Researcher: The target is virulence-associated protein E from Alphaproteobacteria: MRFQPTSETLTIVARLGGHWNGRYALVPCPAHEDRTPSLSIRQGRHSILVHCFAGCDGGDVMRAIRHVLGHPVSSQRALPVPANNRTAPFQRLWSEGGAIAGTLAHRYLREIRGITLLPPDVRFHPACPMGRGPAPRRLPALLVGVFDAQRLIAIQRLFLDPITGQRTHRMMLGNSRGGTWPASFAGDTMRIAEGFETACAYRQLSGREAGTCFGLRNFAGFAVGSGIRQVILLPDNDQEGAQAASAAVAARQSPKVPFAIERCPTDFNDWADMIRPDRYRPAA

The starting minibinder is: MVDYANMTKAERKEALDDLFDDYEEYDEDFQRDVLKLVDLDLAEMSLDELEDALDEIAKKYPPVDPDLFEYVYMILAMMIIQLKAAR

A model of the two together, with the target as the first chain:
């Protein structure tokens, strides 16, 4: 959680010769001789959080800061950064998107990834901005919705080469933590793969519902709907996938909603590799 | 001050990954690759080696937000420093 800087924090930053950039400040460290900025200052709830890049002890840094101030550092409670009260950029881009049928996104799924069972909760944006700045590059994109309790909280954007249809970049817009795709499961079993294409492949091969939590880190924290009676994790066939899935089972296991793991057949790294046309498979 | 030396690798990965919650937009493959750096033997890594590793990762993807890149470096550097001090 981020906190707004207190007036004292801004004073400290200014006296050390830095500027708050909206998230933190990088300043010359007062605990050692330094001509270049080497001290990170962040706002904690009850205190500043300091880290000297040159390796100074935090206690020494805080003593040096108190010396520069000429008085004790206050213990004012910082206010949280408020939630954005404007329409989020991902909501605007999602609203600008349309059906994928007949688009480059549908071609990508079918011809490049072998995904013939159309996924729910996806859209196509013909000129999606990529990156920050006043004039971002624009590319066609497959938009994958990220949901918490059926509320859109982010979008994964799969940018597509307008000539070849191949995915060029995969970029998250918004905070995907705790979220899943698709928005809801009709049955009582929630099957969750590491990635969107893997979930689509699993749906196609098994005939069962499956989704994604958009990466291994989210196995531990994605939301489970109230009607779900079991969760099955679908990790990739590698050590990181196995470890993350096992850790998530251990942390989340409960009598009401048991967690289990289903592994991809050992000949493949993931279910998406099982359906990908040969000409588009990564080199071994 | 966050005490990375007393964390497991999984906890350090989560602490680094929490940084991405503060950014509206990021490349997911950049995120994956920087998290994999936590798996390395960080106590044996120099800060110059860290900088080179991050530069190589950043070259593979769209331009990384300079603020995000700097903070990724700072957190990983702190992990290296604390792990060296703890041995």
């Amino acid at each position: 959680m981020r906190f707004q800087p207190t007036s004292e924090t801004l004073t400290i930053v200014a006296r050390l010769g830095g500027h708050w950039n909206g998230r933190y400040a990088l300043v010359p460290c007062p605990a050692h001789e330094d001509r270049t900025p080497s001290l990170s200052i962040r706002q904690g709830r009850h205190s500043i959080l300091v880290h000297c890049f040159a390796g100074c002890d935090g206690g020494d840094v805080m003593r040096a800061i108190r010396h520069v101030l000429g008085h004790p550092v206050s213990s004012q409670r910082a206010l949280p950064v408020p939630a954005n009260n404007r329409t989020a950029p991902f909501q605007r881009l999602w609203s600008e998107g349309g059906a994928i049928a007949g688009t480059l996104a549908h071609r990508y799924l079918r011809e490049i990834r072998g995904i013939t069972l159309l996924p729910p909760d996806v859209r196509f944006h013909p000129a999606c901005p990529m990156g920050r700045g006043p004039a971002p590059r624009r590319l066609p994109a497959l938009l994958v919705g990220v949901f918490d309790a059926q509320r859109l909280i982010a979008i994964q954007r799969l940018f597509l080469d307008p000539i070849t249809g191949q995915r060029t970049h995969r970029m998250m817009l918004g905070n995907s933590r705790g979220g899943t795709w698709p928005a809801s499961f009709a049955g009582d079993t929630m099957r969750i793969a590491e990635g969107f294409e893997t979930a689509c492949a699993y749906r196609q091969l098994s005939g069962r519902e499956a989704g994604t939590c958009f990466g291994l880190r989210n196995f531990a924290g994605f939301a489970v709907g109230s009607g779900i009676r079991q969760v099955i994790l679908l990790p990739d066939n590698d050590q990181e996938g196995a470890q993350a899935a096992s850790a998530a089972v251990a942390a989340r296991q409960s009598p009401k909603v048991p967690f289990a793991i289903e592994r991809c057949p050992t000949d493949f790294n993931d279910w998406a590799d099982m359906i990908r046309p040969d000409r588009y498979r990564p080199a071994a | 001050m966050v005490d990375y030396a007393n964390m497991t690798k999984a906890e350090r990965k989560e602490a680094l990954d929490d940084l991405f919650d503060d950014y509206e937009e990021y490349d997911e493959d950049f995120q994956r690759d920087v998290l994999k750096l936590v798996d390395l033997d960080l106590a044996e890594m120099s800060l110059d080696e860290l900088e080179d590793a991050l530069d190589e990762i950043a070259k593979k993807y769209p331009p990384v937000d300079p603020d995000l890149f700097e903070y990724v470096y700072m957190i990983l550097a702190m992990m290296i420093i604390q792990l060296k001090a703890a041995r």

Modeller: All structures and effects on binding here come from a model's predictions, not from measurement.

Researcher: Binder loop residue E24 rests against target P89 and shares a backbone hydrogen bond with G174. What does E24R do?

Modeller: Predicted affinity decreases, and the model cannot place the binder reliably. Nearby target R132 may repel the new positive charge.

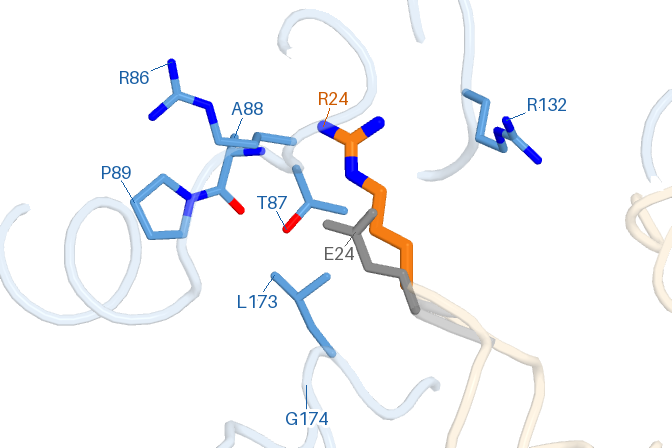
E24R near target P89, R132 and G174, with the old side chain gray, the new one orange and target residues blue. Dashes in these pictures mark polar contacts in a single prediction; the text follows the consensus of the predictions, so the two can differ.

Researcher: What about D18P with M74R? Binder D18 forms a salt bridge with target R177, and M74 lies against target Y24.

Modeller: The pair is predicted to be damaging, with no dependable pose. Proline could disrupt the first helix, or arginine could suit the packing site poorly.

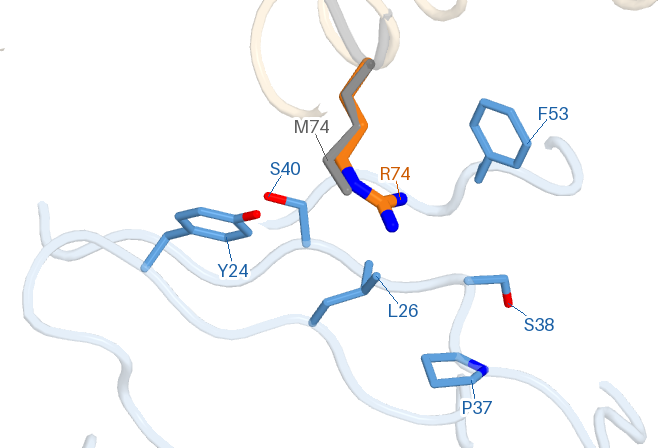
M74R, overlaid on the parent's pose, near target Y24, L26 and F53.

Researcher: And E24D, shortening the side chain that meets target P89?

Modeller: It is predicted to be tolerated, without benefit, so the parent stays. Aspartate keeps the backbone bond to target G174 and adds a salt bridge to R132, which apparently contributes little.

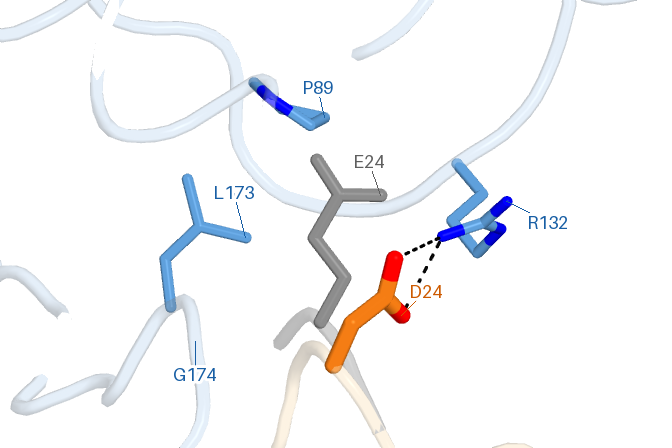
E24D beside target P89, R132 and G174.

Researcher: Binder E28, in the second helix, hydrogen-bonds to target Q156 and the R170 backbone, and touches M172. How does E28Y fare?

Modeller: It is less likely to bind, by the model. Its placement is uncertain, but a bulky ring probably cannot reproduce glutamate's polar fit.

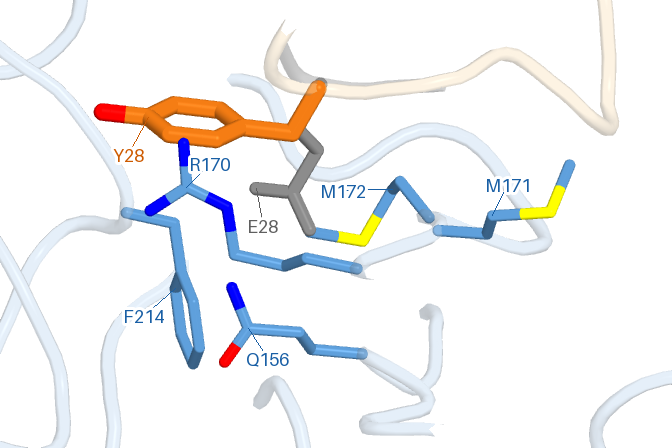
E28Y, overlaid on the parent's pose, among target Q156, R170 and M172.

Researcher: Binder D29 pairs with target R170, while binder R32 puts a like charge nearby. What of D29A with R32K?

Modeller: Together they are computed to be unfavorable, and no clear pose emerges. Losing the acid while keeping the positive charge may be responsible, though neither mutation is isolated.

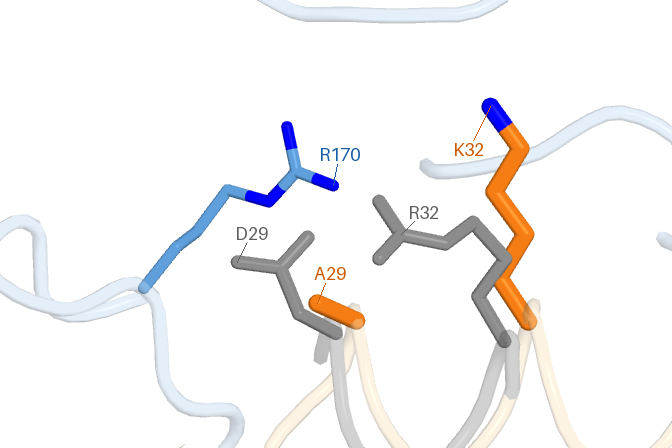
D29A and R32K near target R170.

Researcher: Binder strand residue E25 bridges to target R157, bonds to the G131 backbone and touches M171 and L173. What happens with E25D?

Modeller: Predicted affinity increases greatly, and this becomes the parent. The binder shifts, and D25 forms salt bridges with both target R132 and R157 while still touching L173. The shorter acid seems to fit better between the arginines.

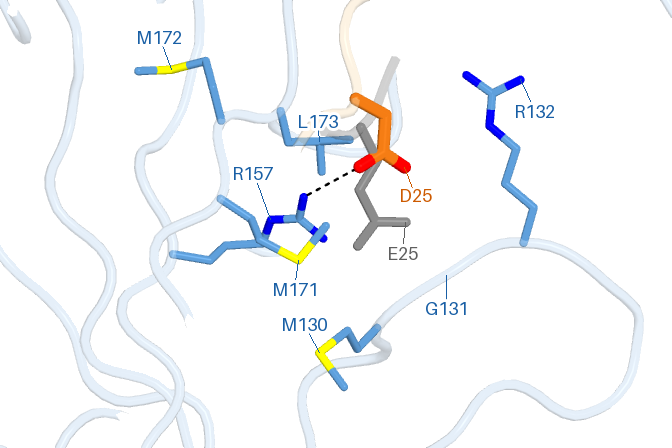
E25D among target G131, R132, R157 and L173.

Researcher: In the first helix, binder D21 pairs with target R177 and R217, and Y23 leans on target R132. What about D21Q with Y23V?

Modeller: Predicted affinity is about unchanged, and neither is kept. In a shifted pose, Q21 meets target N175 and the S176 backbone, while V23 retains a backbone bond to target R132. New contacts may offset the lost bridges.

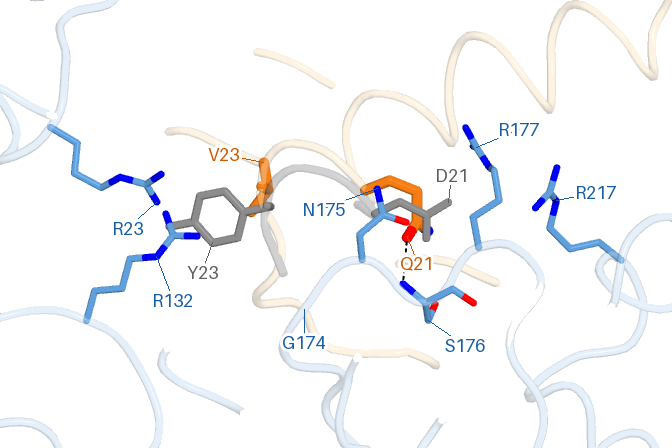
D21Q and Y23V near target R132, N175, S176 and R177.

Researcher: Binder E28 still contacts target Q156, R170 and M172. What does E28K do?

Modeller: It is predicted to be very damaging, leaving no trustworthy pose. Lysine brings positive charge toward target R170. Taken with E28Y, this suggests that both glutamate's shape and its charge matter.

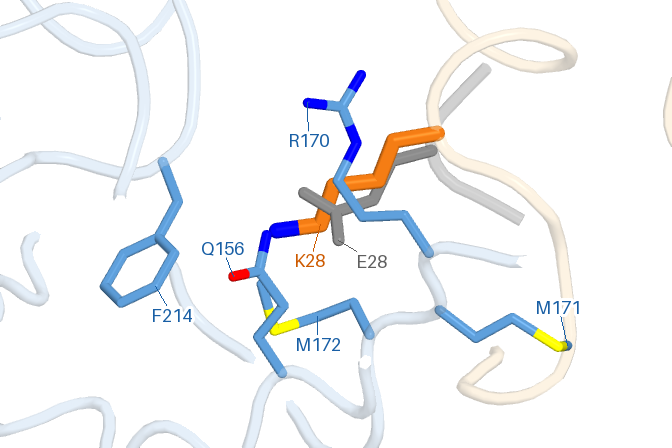
E28K, overlaid on the parent's pose, near target Q156, R170 and M172.

Researcher: Binder Y26 pairs its backbone with target M172 and hydrogen-bonds to R217. And Y26F?

Modeller: Predicted affinity decreases sharply. The binder moves, F26 only grazes target M171, and binder E14 and D18 lose their bridges to target R177. The hydroxyl may help position the strand, although its bond to R217 is not present in every tyrosine-bearing design.

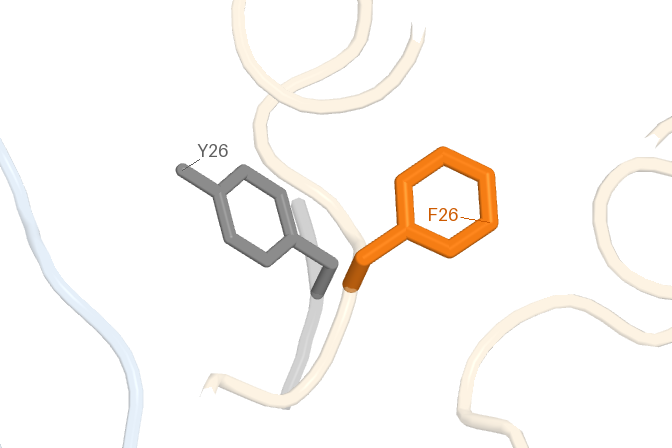
Y26F, with the parent overlaid on the variant's pose.

Researcher: What about E24D with D29T? Binder E24 now touches target G174 and N175, and D29 bridges to target R170.

Modeller: This variant is far less likely to bind, by the model, and its placement is unresolved. Since E24D is tolerated in the starting design, suspicion falls on losing D29, but the parent has changed, so that remains an inference.

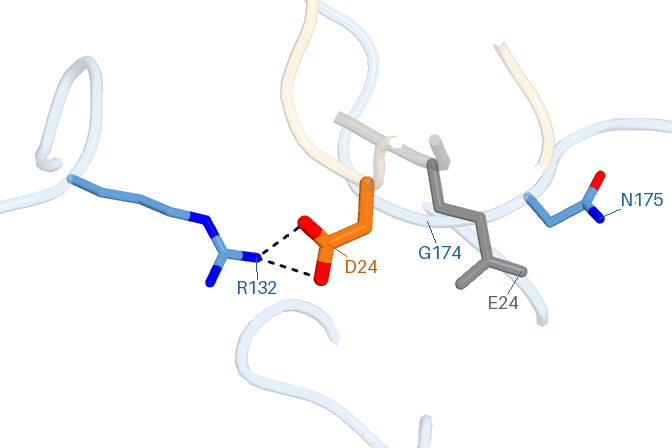
E24D near target R132, G174 and N175.

Researcher: Binder M1 rests on target H51, and D27 brushes target H169, R170 and M171. How do M1P and D27L fare?

Modeller: They are computed to be strongly unfavorable. P1 makes no lasting contact, L27 remains peripheral, and binder Y23 loses its backbone bond to target R132. Either lost methionine packing or removal of an acid near target R170 could contribute.

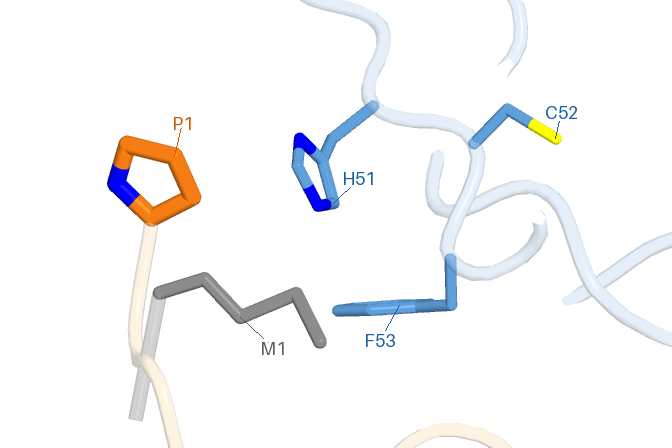
M1P near target H51, C52 and F53.

Researcher: Binder D17 forms a salt bridge with target R217, while I75, in the fourth helix, has no consistent partner. What of D17Y with I75Y?

Modeller: The pair is predicted to be advantageous, and both carry forward. Y17 lies against target R217, and the pose shifts so that binder E14 and D18 bridge to that arginine. Y75 has no stable contact here. Aromatic packing supported by neighboring acids may explain the gain, but the credit cannot be divided.

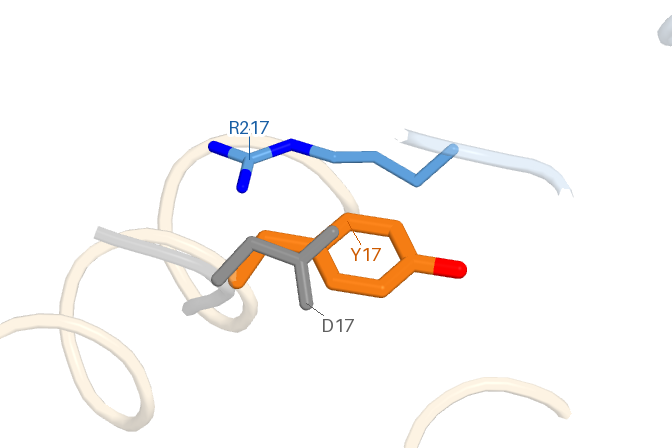
D17Y beside target R217.

Researcher: Binder E24 still touches target G174 and N175. What does E24G do?

Modeller: Predicted affinity increases, making this the parent. The backbone bond to target G174 survives, and the binder repositions, bringing its M1 and V2 onto target F53. Position 24 seems to work mainly through its backbone, and glycine's flexibility may ease the fit.

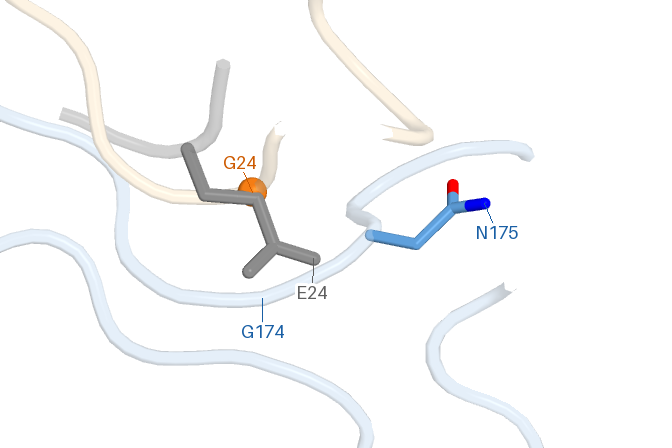
E24G beside target G174 and N175.

Researcher: Binder M78, in the fourth helix, nestles against target L26 and F53. And M78F?

Modeller: It is computed to be roughly neutral, so methionine stays. Phenylalanine touches the same residues, suggesting that this patch accepts either hydrophobic side chain.

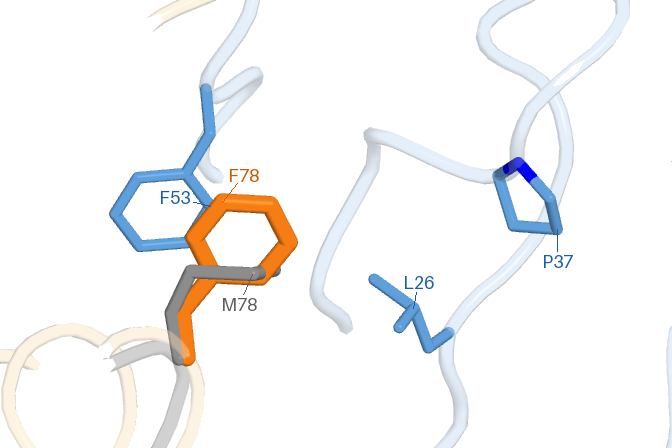
M78F near target L26, P37 and F53.

Researcher: Binder loop residue D65 only skims target R132. What about D65L?

Modeller: By the model, it is less likely to bind. Leucine settles against target G131 and R132, but the pose shifts and binder M1 and V2 lose contacts with target F53. The local packing may come at the expense of the wider fit.

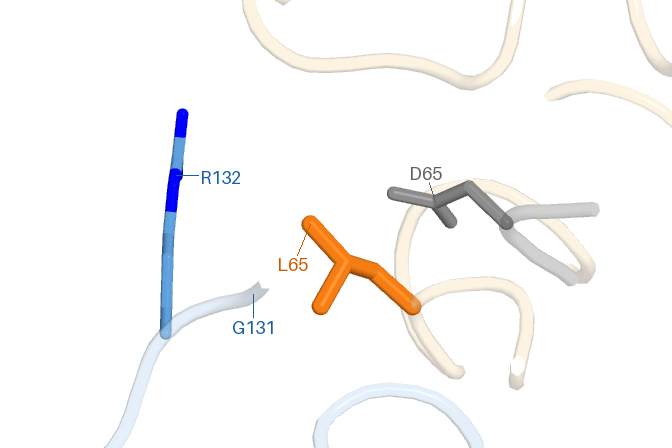
D65L beside target G131 and R132.

Researcher: Binder Y17 lies against target R217. What happens with Y17Q?

Modeller: Predicted affinity decreases, so tyrosine stays. Glutamine touches target R177 and R217 and hydrogen-bonds to N218, yet binder E14, D18 and D21 all lose their bridges to R217. The ring may hold that arginine within reach of the acids.

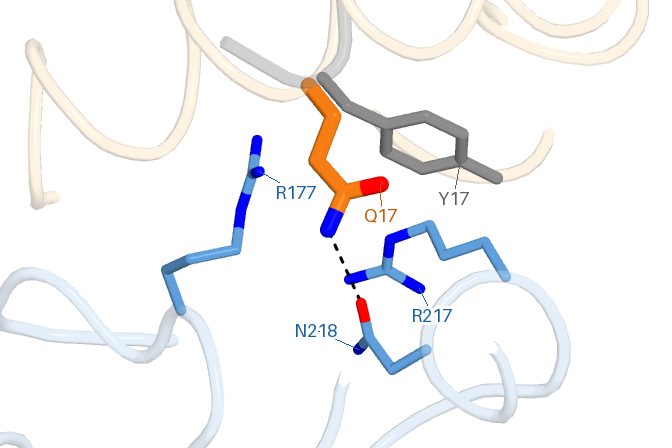
Y17Q near target R177, R217 and N218.

Researcher: Which design is best overall?

Modeller: The one carrying E25D, D17Y, I75Y and E24G. Its predicted affinity is far above the start's, and its interface is modelled with confidence. Its sequence is: MVDYANMTKAERKEALYDLFDDYGDYDEDFQRDVLKLVDLDLAEMSLDELEDALDEIAKKYPPVDPDLFEYVYMYLAMMIIQLKAAR

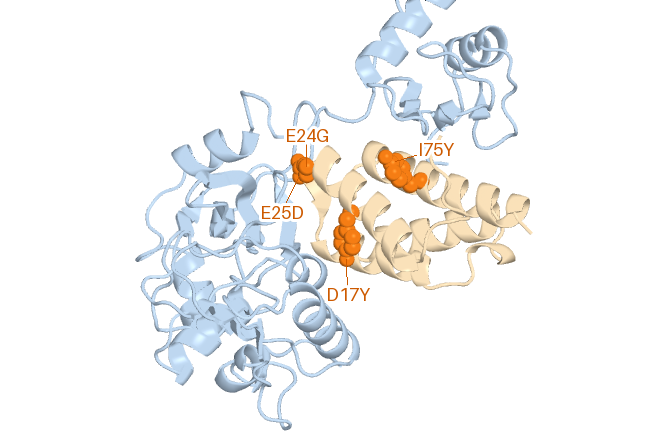
The final complex, with the target pale blue, the binder pale orange and side chains that differ from the start as orange spheres.

Researcher: What does this target want from a binder?

Modeller: The predictions favor backbone pairing surrounded by well-placed acids. Binder G24, Y26 and E28 bond to the backbones of target G174, M172 and R170. The preferred side chains are glycine at 24, a short acid at 25 facing target R157, tyrosine at 26, glutamate at 28 by target Q156, and probably aspartate at 29 for target R170.

In the binder's first helix, they favor tyrosine at 17 against target R217, with acids at 14, 18 and 21 around target R177 and R217. In the final pose, the binder's N-terminus, Y75 and M78 gather on target F53, and Y75 also bonds to target H51. Position 78 accepts methionine or phenylalanine.

They disfavor positive charge at binder positions 24 and 28, tyrosine at 28, phenylalanine at 26, glutamine at 17 and leucine at 65. D18P, M74R, M1P, D27L and replacements of D29 also warrant caution, though each appears only in combination.